The target is a Knr4/Smi1-like domain-containing protein.

Target sequence: MWKNMILEIGDILKSVNYKLNTPATDTEVQRLREHVKEKFNVDLPSEYEEFLKTVNGLDFDGLVLYGVDSSLLETKKDEHICGFIDTNEIWYENEFQKEYLFFGDSNIAWFCKSLSDGTYLELDKPSGTVMNTYNDFNTMLEEALKITLL

Starting binder sequence: SLRLRRFMARYKERFKEAIREGDEEEFRRVEEEAVENLVREGLVDLDDVLPQLRIYKVMFELERRRRQ

Predicted complex (target, then binder):
């Protein structure tokens, strides 16, 4: 279960005087959902919204999972958040046409959802070759988190 | 930062393998190599690398405890 992996990362971070990002609130997730619909004309997966309410993005051991963009947060936080909208716009401008909805990346992989058929994918960086497919967001999330753990 | 990610990516798999195997000699060798290259290249700040090195040390110790 990916939540146990997040707890393990949190324990490691605490031992070096860091902490997990503050969970996004229901209001902050709603704002993201609305802006994503407006900008990209897609729905957010409900499992990604649950991730955001558990931890608002993650940057650990080279894995970056996107969170609610800082401009949409209710309060200022001194936290490093890679914004979901901003980062997808970067990928759309530089790497891909709007084929995928991206949730995270590492130096060697993108983690995304195919907008044409709804499958979740791990793509090779930089080639874009499909390296793995997943049936749902949680399975993809677990596999991504395993890269940062042993 | 993107430079930090790229720098650390050179060593990530070697650190992980040393951690998984409990190989303290290889862990120290990888750490020394990373620090030497950091100083020589000057592309990333030592203050940015040290926290990541400390994370790998914590992971090494946790994995060692799990084996006992």
């Amino acid at each position: 279960m990916w939540k146990n992996m997040i707890l393990e990362i949190g324990d490691i971070l605490k031992s070096v005087n860091y902490k997990l990002n503050t969970p996004a609130t229901d209001t902050e997730v709603q704002r993201l959902r609305e802006h994503v619909k407006e900008k990209f004309n897609v729905d957010l997966p409900s499992e990604y919204e649950e991730f955001l309410k558990t931890v608002n993005g993650l940057d650990f051991d080279g894995l970056v999972l996107y969170g609610v963009d800082s401009s949409l947060l209710e309060t200022k936080k001194d936290e490093h958040i890679c914004g979901f909208i901003d980062t997808n716009e970067i990928w759309y401008e530089n790497e891909f046409q709007k084929e995928y909805l991206f949730f995270g990346d590492s130096n060697i992989a993108w983690f995304c959802k195919s907008l044409s058929d709804g499958t979740y994918l791990e793509l090779d960086k930089p080639s874009g070759t499909v390296m793995n497919t997943y049936n749902d967001f949680n399975t993809m999330l677990e596999e991504a988190l395993k890269i940062t753990l042993l | 930062s993107l430079r930090l990610r790229r720098f650390m990516a050179r060593y990530k798999e070697r650190f992980k393998e040393a951690i998984r195997e409990g190989d303290e000699e290889e862990f120290r060798r990888v750490e020394e190599e990373a620090v030497e290259n950091l100083v020589r290249e000057g592309l990333v700040d030592l203050d940015d690398v040290l926290p990541q090195l400390r994370i790998y040390k914590v992971m090494f110790e946790l994995e060692r405890r799990r084996r006992q």

Every structure here is modeled, so take each effect on binding as a prediction rather than a measurement.

The binder's L62, on helix 3, only grazes the target's I12. If the binder carried L62R, would its binding get stronger?

Prediction: Yes, it would. R62 packs against I12 and forms a salt bridge with the target's E8, while the binder's M59 also settles onto I12. Arginine probably suits this spot because its stem covers a hydrophobic residue and its tip reaches an acidic one. This variant becomes the parent, the best design so far, on which new mutations are made.

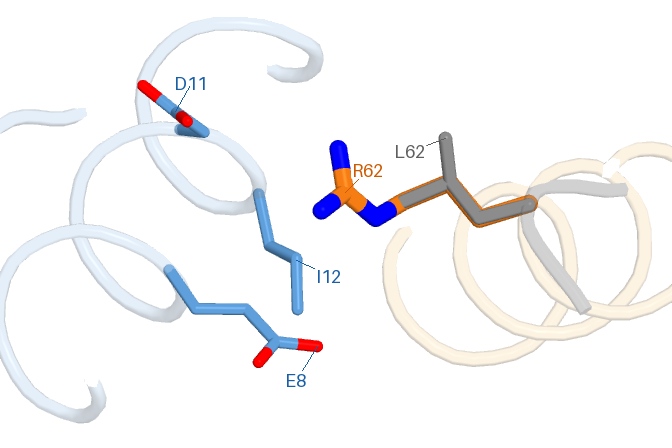
L62R beside the target's E8, D11 and I12, with the old side chain gray, the new one orange and target residues blue. Dashes in these pictures mark polar contacts in a single prediction; only those that persist from model to model count as bonds in the text.

On helix 1, the binder's R5 forms a salt bridge with the target's D105, hydrogen bonds with S106 and N107, and packs on V64. On helix 3, its Q52 hydrogen bonds to the target's D61. Is there any binding penalty from R5T with Q52R?

Prediction: Yes, a large one, and the variant cannot be placed on the target with confidence. Threonine lacks arginine's reach and charge, a plausible cause, but Q52R could also be responsible.

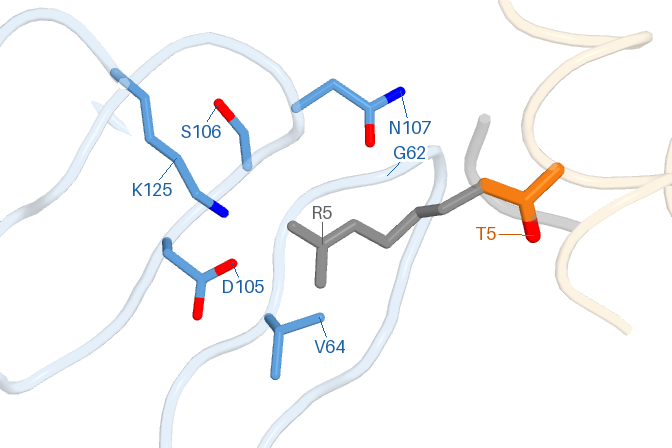
R5T with the target's G62, V64, D105, S106, N107 and K125.

The parent's R62 touches the target's E8 and I12. Is the R62V variant a stronger or weaker binder?

Prediction: Weaker. V62 holds no steady contact, and the binder's R5 loses its contacts with the target's S106 and N107. Valine is probably too short for I12, and it has no charge to offer E8.

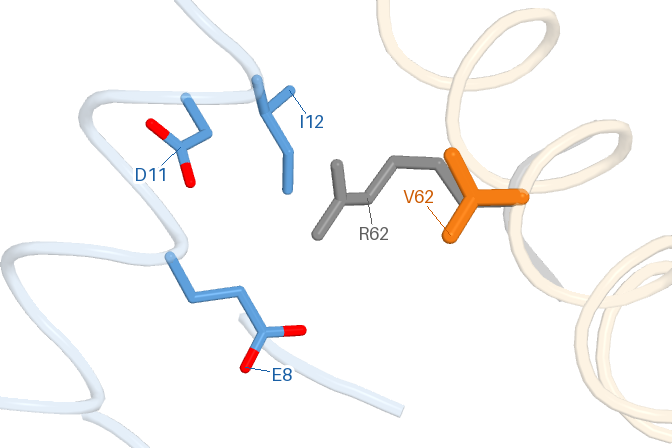
R62V near the target's E8, D11 and I12.

Would R62H, which puts a polar ring in place of that same bridge to the target's E8, be a gain or a loss?

Prediction: A loss. H62 keeps neither of arginine's contacts, and the binder's M59 leaves the target's I12. A new salt bridge from the binder's K12 to the target's D61 does not compensate. Histidine, shorter and mostly uncharged, seems a poor stand-in.

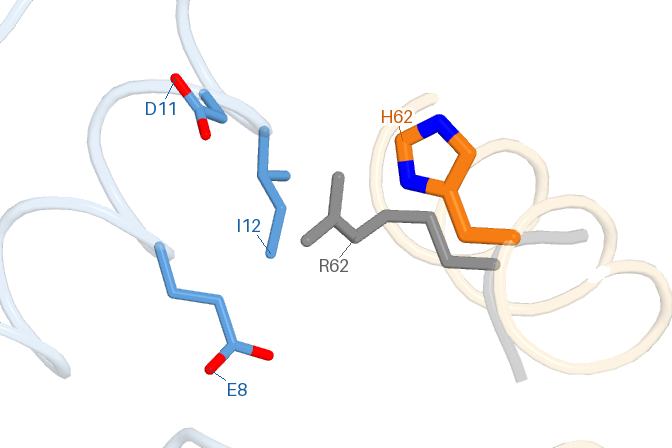
R62H near the target's E8, D11 and I12.

The binder's E63, on helix 3, rests against the target's terminal L150. Relative to the parent, is the E63G variant a tighter or a looser binder?

Prediction: Looser. Both position 63 and the binder's K16 lose touch with L150, although its M59 picks up the target's L149. Glycine leaves no side chain to pack with and may also loosen the helix.

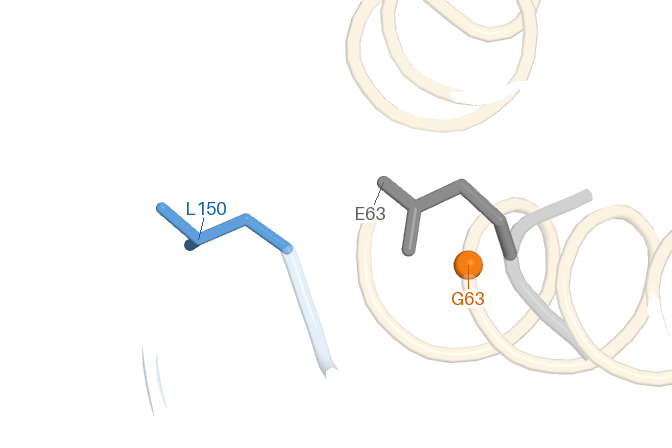
E63G and the target's L150.

Say we engineer Q52N and E63W into the binder, where Q52 bonds to the target's D61 and E63 packs on its L150. Gain, loss, or no real change?

Prediction: Loss. W63 still packs on L150, but N52, one carbon shorter than glutamine, makes no steady contact. The missing hydrogen bond is a reasonable suspect, though the two mutations cannot be separated.

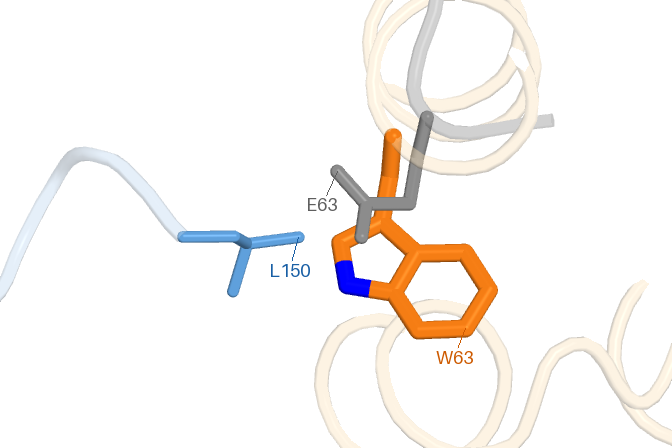
E63W and the target's L150.

If the binder carried R62K, changing the residue that spans the target's E8 and I12, would binding get stronger?

Prediction: No, it would stay about the same. K62 packs on I12 without the E8 salt bridge, and the binder's K12 gains a bridge to the target's D61. A long, positive side chain may matter more here than one particular ion pair. The parent keeps R62.

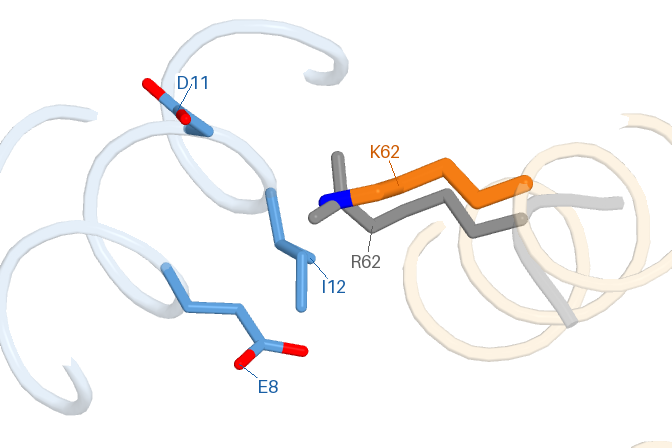
R62K near the target's E8, D11 and I12.

Farther along helix 3, the binder's R66 has no steady target contact. Is there any penalty from R66D together with R62M, at the position facing the target's E8 and I12?

Prediction: Yes, a penalty. M62 packs on I12 but cannot form the salt bridge, and D66 makes no lasting contact. Both mutations remove positive charge, which may be unfavorable near the acidic E8, but neither is tested alone.

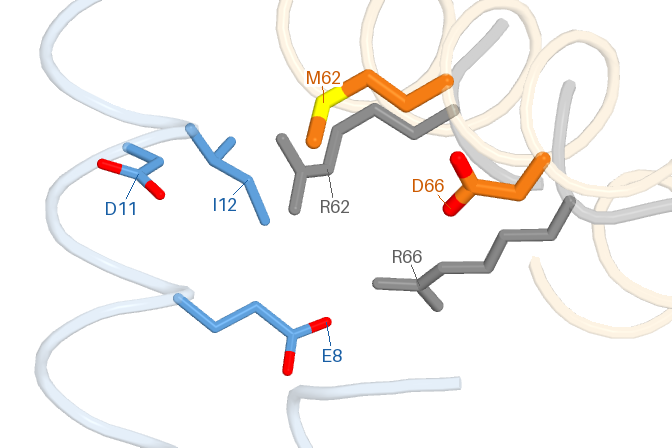
R62M and R66D, with the target's E8, D11 and I12.

The binder's R5 engages the target's D105 through N107, and its K12, also on helix 1, packs on the target's D61 and bonds to that residue's backbone. Is a variant with R5N and K12I stronger or weaker than the parent?

Prediction: Much weaker, with no trustworthy bound arrangement to inspect. Two long, positive side chains disappear opposite two aspartates, and either loss could be the cause.

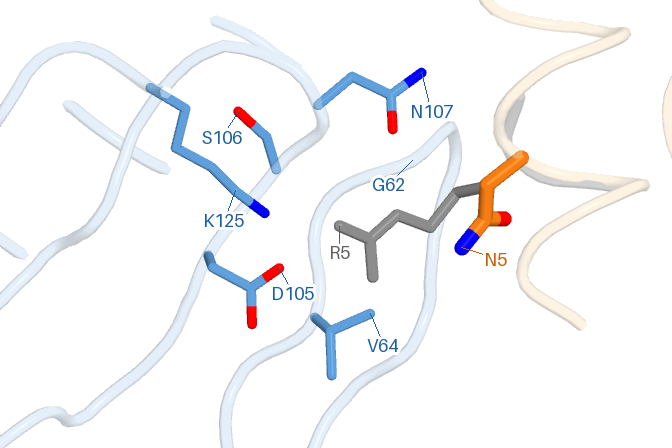
R5N, laid onto the earlier design's pose, with the target's G62, V64, D105, S106, N107 and K125.

The binder's M59, on helix 3, packs on the target's I12 and L150. Would M59S be a gain or a loss?

Prediction: A loss. S59 merely brushes the target's I12 and L149. The binder's K16 and Y56 pick up L149, but a small polar side chain probably leaves this hydrophobic space underfilled.

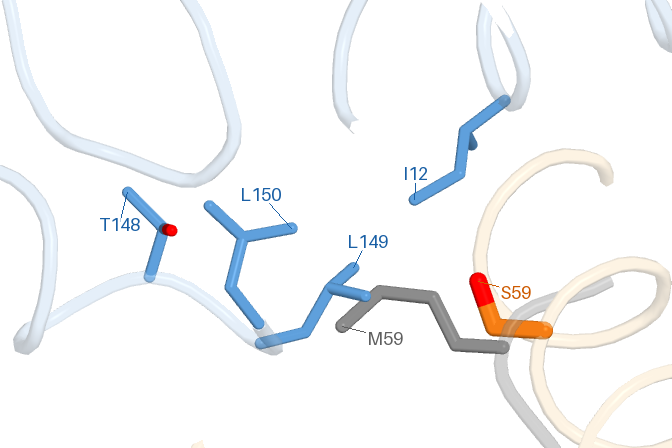
M59S among the target's I12, T148, L149 and L150.

E63D keeps the charge but shortens the binder side chain lying against the target's L150. Is this variant a tighter or a looser binder?

Prediction: Far looser. D63 has no steady contact, the binder's I19 and M59 both lose L150, and its K16 loses a bond to the target's I147 backbone. Packing around the target's tail appears to unravel. Aspartate's short reach and poor fit in helices may contribute, though neither clearly explains why it fares worse than glycine.

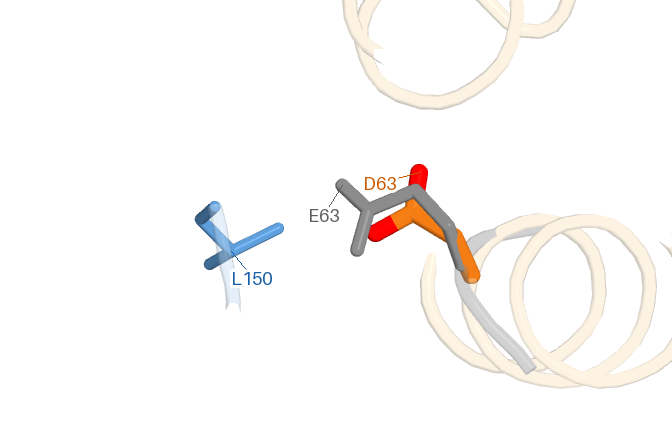
E63D and the target's L150.

The binder's I55, on helix 3, packs against the target's V16 and F60. Say we engineer in I55M: gain, loss, or no real change?

Prediction: A large loss. M55 keeps F60 but loses V16, and the binder's E63 comes off the target's L150. Both side chains are hydrophobic, so shape is the likely issue: branched isoleucine may fill this site in a way flexible methionine cannot.

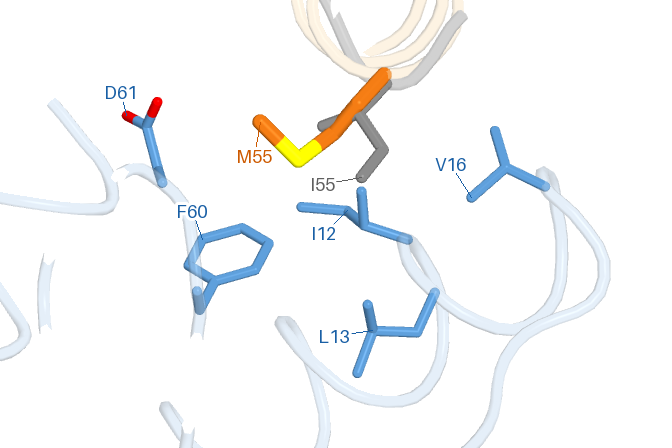
I55M among the target's I12, L13, V16, F60 and D61.

The binder's K16, on helix 1, forms a salt bridge with the target's D61, bonds to the backbone of I147 and T148, and packs on L150. If the binder carried K16Y plus R5T, which replaces the partner of the target's D105, would binding get stronger?

Prediction: No, it would weaken sharply, and how the variant sits is uncertain. Every variant that replaces R5 has now fared this way, which points toward that arginine, although a second mutation always accompanies it.

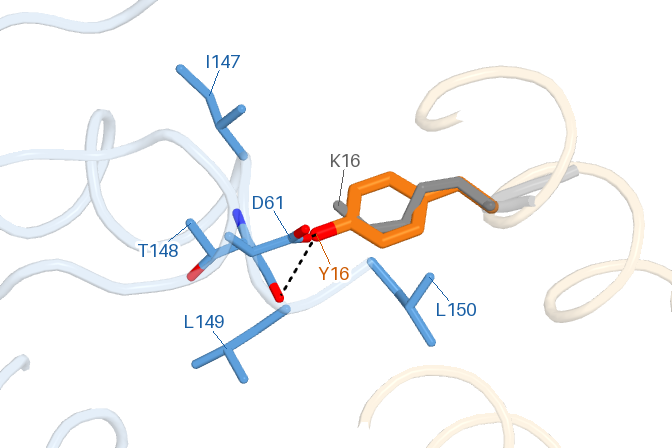
K16Y with the target's D61 and I147 through L150.

The binder's K12 packs on the target's D61 and bonds to its backbone, while the binder's L38, on helix 2, has no steady target contact. Any penalty from K12R with L38A?

Prediction: None; it's a bonus. R12 keeps those contacts and adds a salt bridge with D61 and a bond to the target's I147 backbone, a bond the binder's K16 gives up. Arginine's broad tip can serve several acceptors at once, a plausible explanation, but A38 could help indirectly despite making no steady contact. Both mutations pass into the new parent.

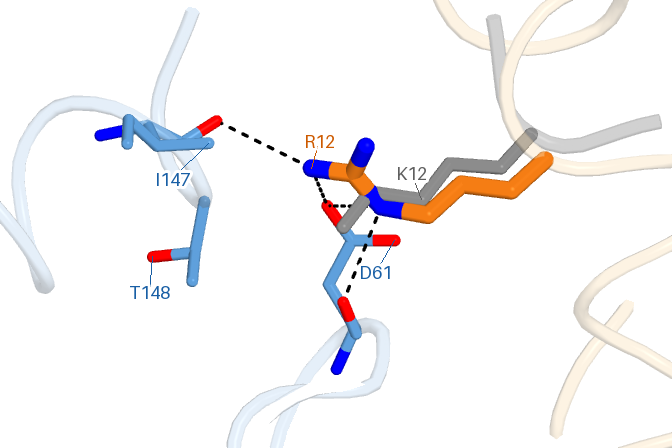
K12R with the target's D61, I147 and T148.

The binder's P51, on helix 3, packs on the target's Y18. Is the P51L variant a stronger or weaker binder than the parent?

Prediction: Stronger. L51 touches the target's V16 as well as Y18, and the binder's R5 gains contacts with the target's G62, S106 and N107. Leucine probably covers more of this hydrophobic patch than proline does. This variant becomes the parent.

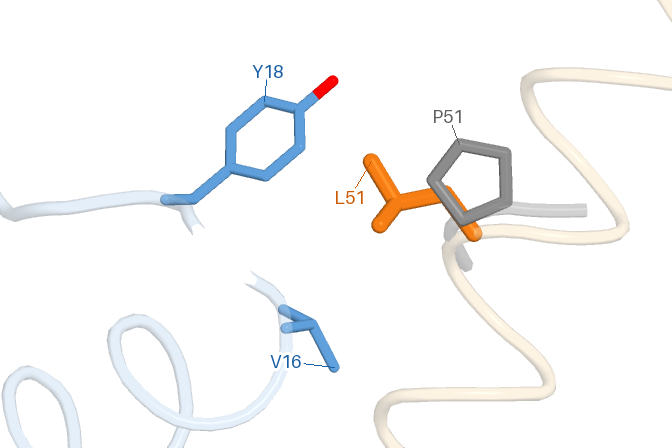
P51L beside the target's V16 and Y18.

With the binder's L51 spanning the target's V16 and Y18, would L51A be a gain or a loss?

Prediction: A loss. A51 touches only Y18, as proline did. Since alanine is comfortable in helices, leucine's advantage probably comes from its reach to V16, beyond any benefit of removing proline.

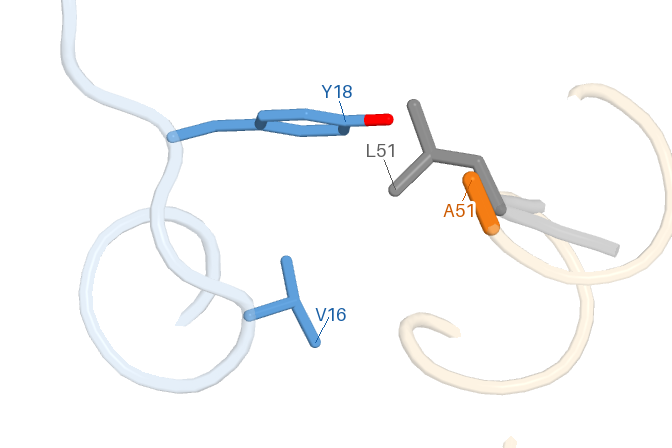
L51A beside the target's V16 and Y18.

The binder's Y56, on helix 3, both packs on and hydrogen bonds to the target's D61. Is the Y56H variant tighter or looser than the parent?

Prediction: Looser. H56 keeps a hydrogen bond but loses the packing, and the binder's K16 loses its salt bridge to D61. The larger tyrosine ring may help hold the groups around this aspartate in place.

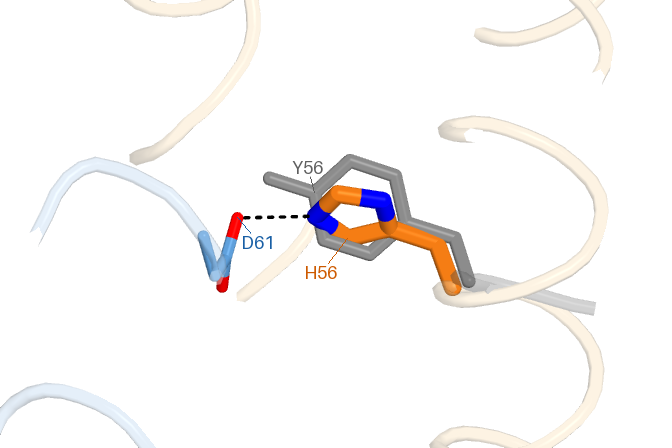
Y56H and the target's D61.

In the current parent, R62 packs on the target's I12 with no steady bridge to E8, and L2, on helix 1, makes no lasting contact. Say we engineer in L2R and R62L: gain, loss, or no real change?

Prediction: Loss. L62 still packs on I12 and R2 finds no steady partner, so the contacts do not explain it. The result agrees with the earlier preference for a positive residue at 62, but L2R may contribute.

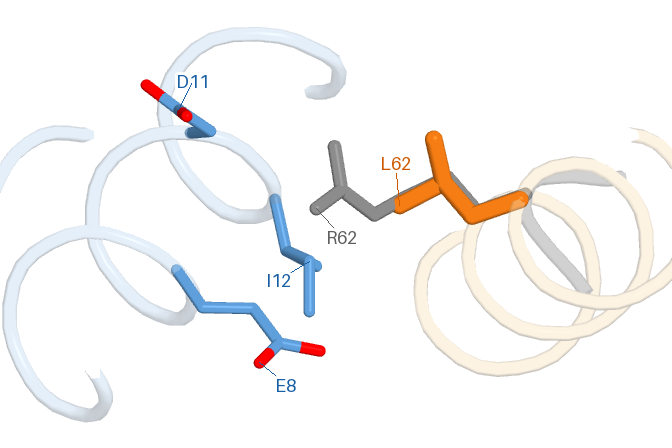
R62L near the target's E8, D11 and I12.

The parent's K16 bridges to the target's D61, bonds to the T148 backbone and packs on L150. If the binder carried K16Y alone, would binding get stronger?

Prediction: No, it would stay about the same. Y16 hydrogen bonds to D61 and the backbone of I147 and T148, and packs on D61, T148 and L150, perhaps offsetting the lost salt bridge. This tolerance casts more suspicion on R5T in the earlier pairing, though the parent has since changed. K16 stays.

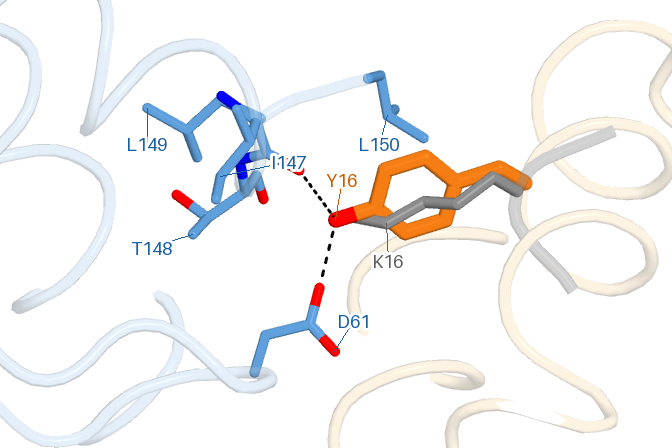
K16Y with the target's D61 and I147 through L150.

The best design overall carries K12R, L38A, P51L and L62R. It is predicted to bind far better than the starting design, with a confidently modeled interface.

Final binder sequence: SLRLRRFMARYRERFKEAIREGDEEEFRRVEEEAVENAVREGLVDLDDVLLQLRIYKVMFERERRRRQ

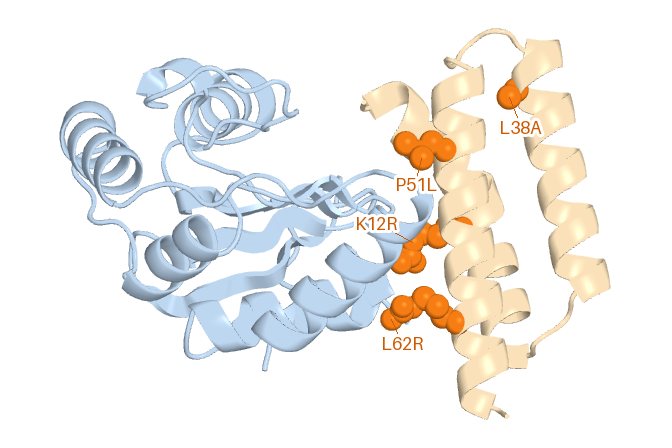
The final complex, with the target pale blue, the binder pale orange and side chains that differ from the start as orange spheres.

So what does this target want from a binder? On helix 1, the predictions favor arginine at 5, engaging the target's D105 through N107, and arginine at 12, linking its D61 to the backbone of I147 and T148, although neither position is changed in isolation. The binder's Q52 and Y56 add hydrogen bonds to D61, and position 16 accepts lysine or tyrosine.

On helix 3, they favor well-fitted hydrophobic side chains: leucine at 51 over the target's V16 and Y18, isoleucine at 55 against V16 and F60, and methionine at 59 on I12. Position 62 does best with a long, positive residue, arginine or lysine, and position 63 with glutamate, even though its contact with the target's L150 does not persist in the final model.

The predictions argue against shrinking binder positions 51, 56 or 59, putting uncharged residues at 62, or replacing R5. They also warn against trusting a mutation because it looks conservative: I55M and E63D are among the largest predicted losses.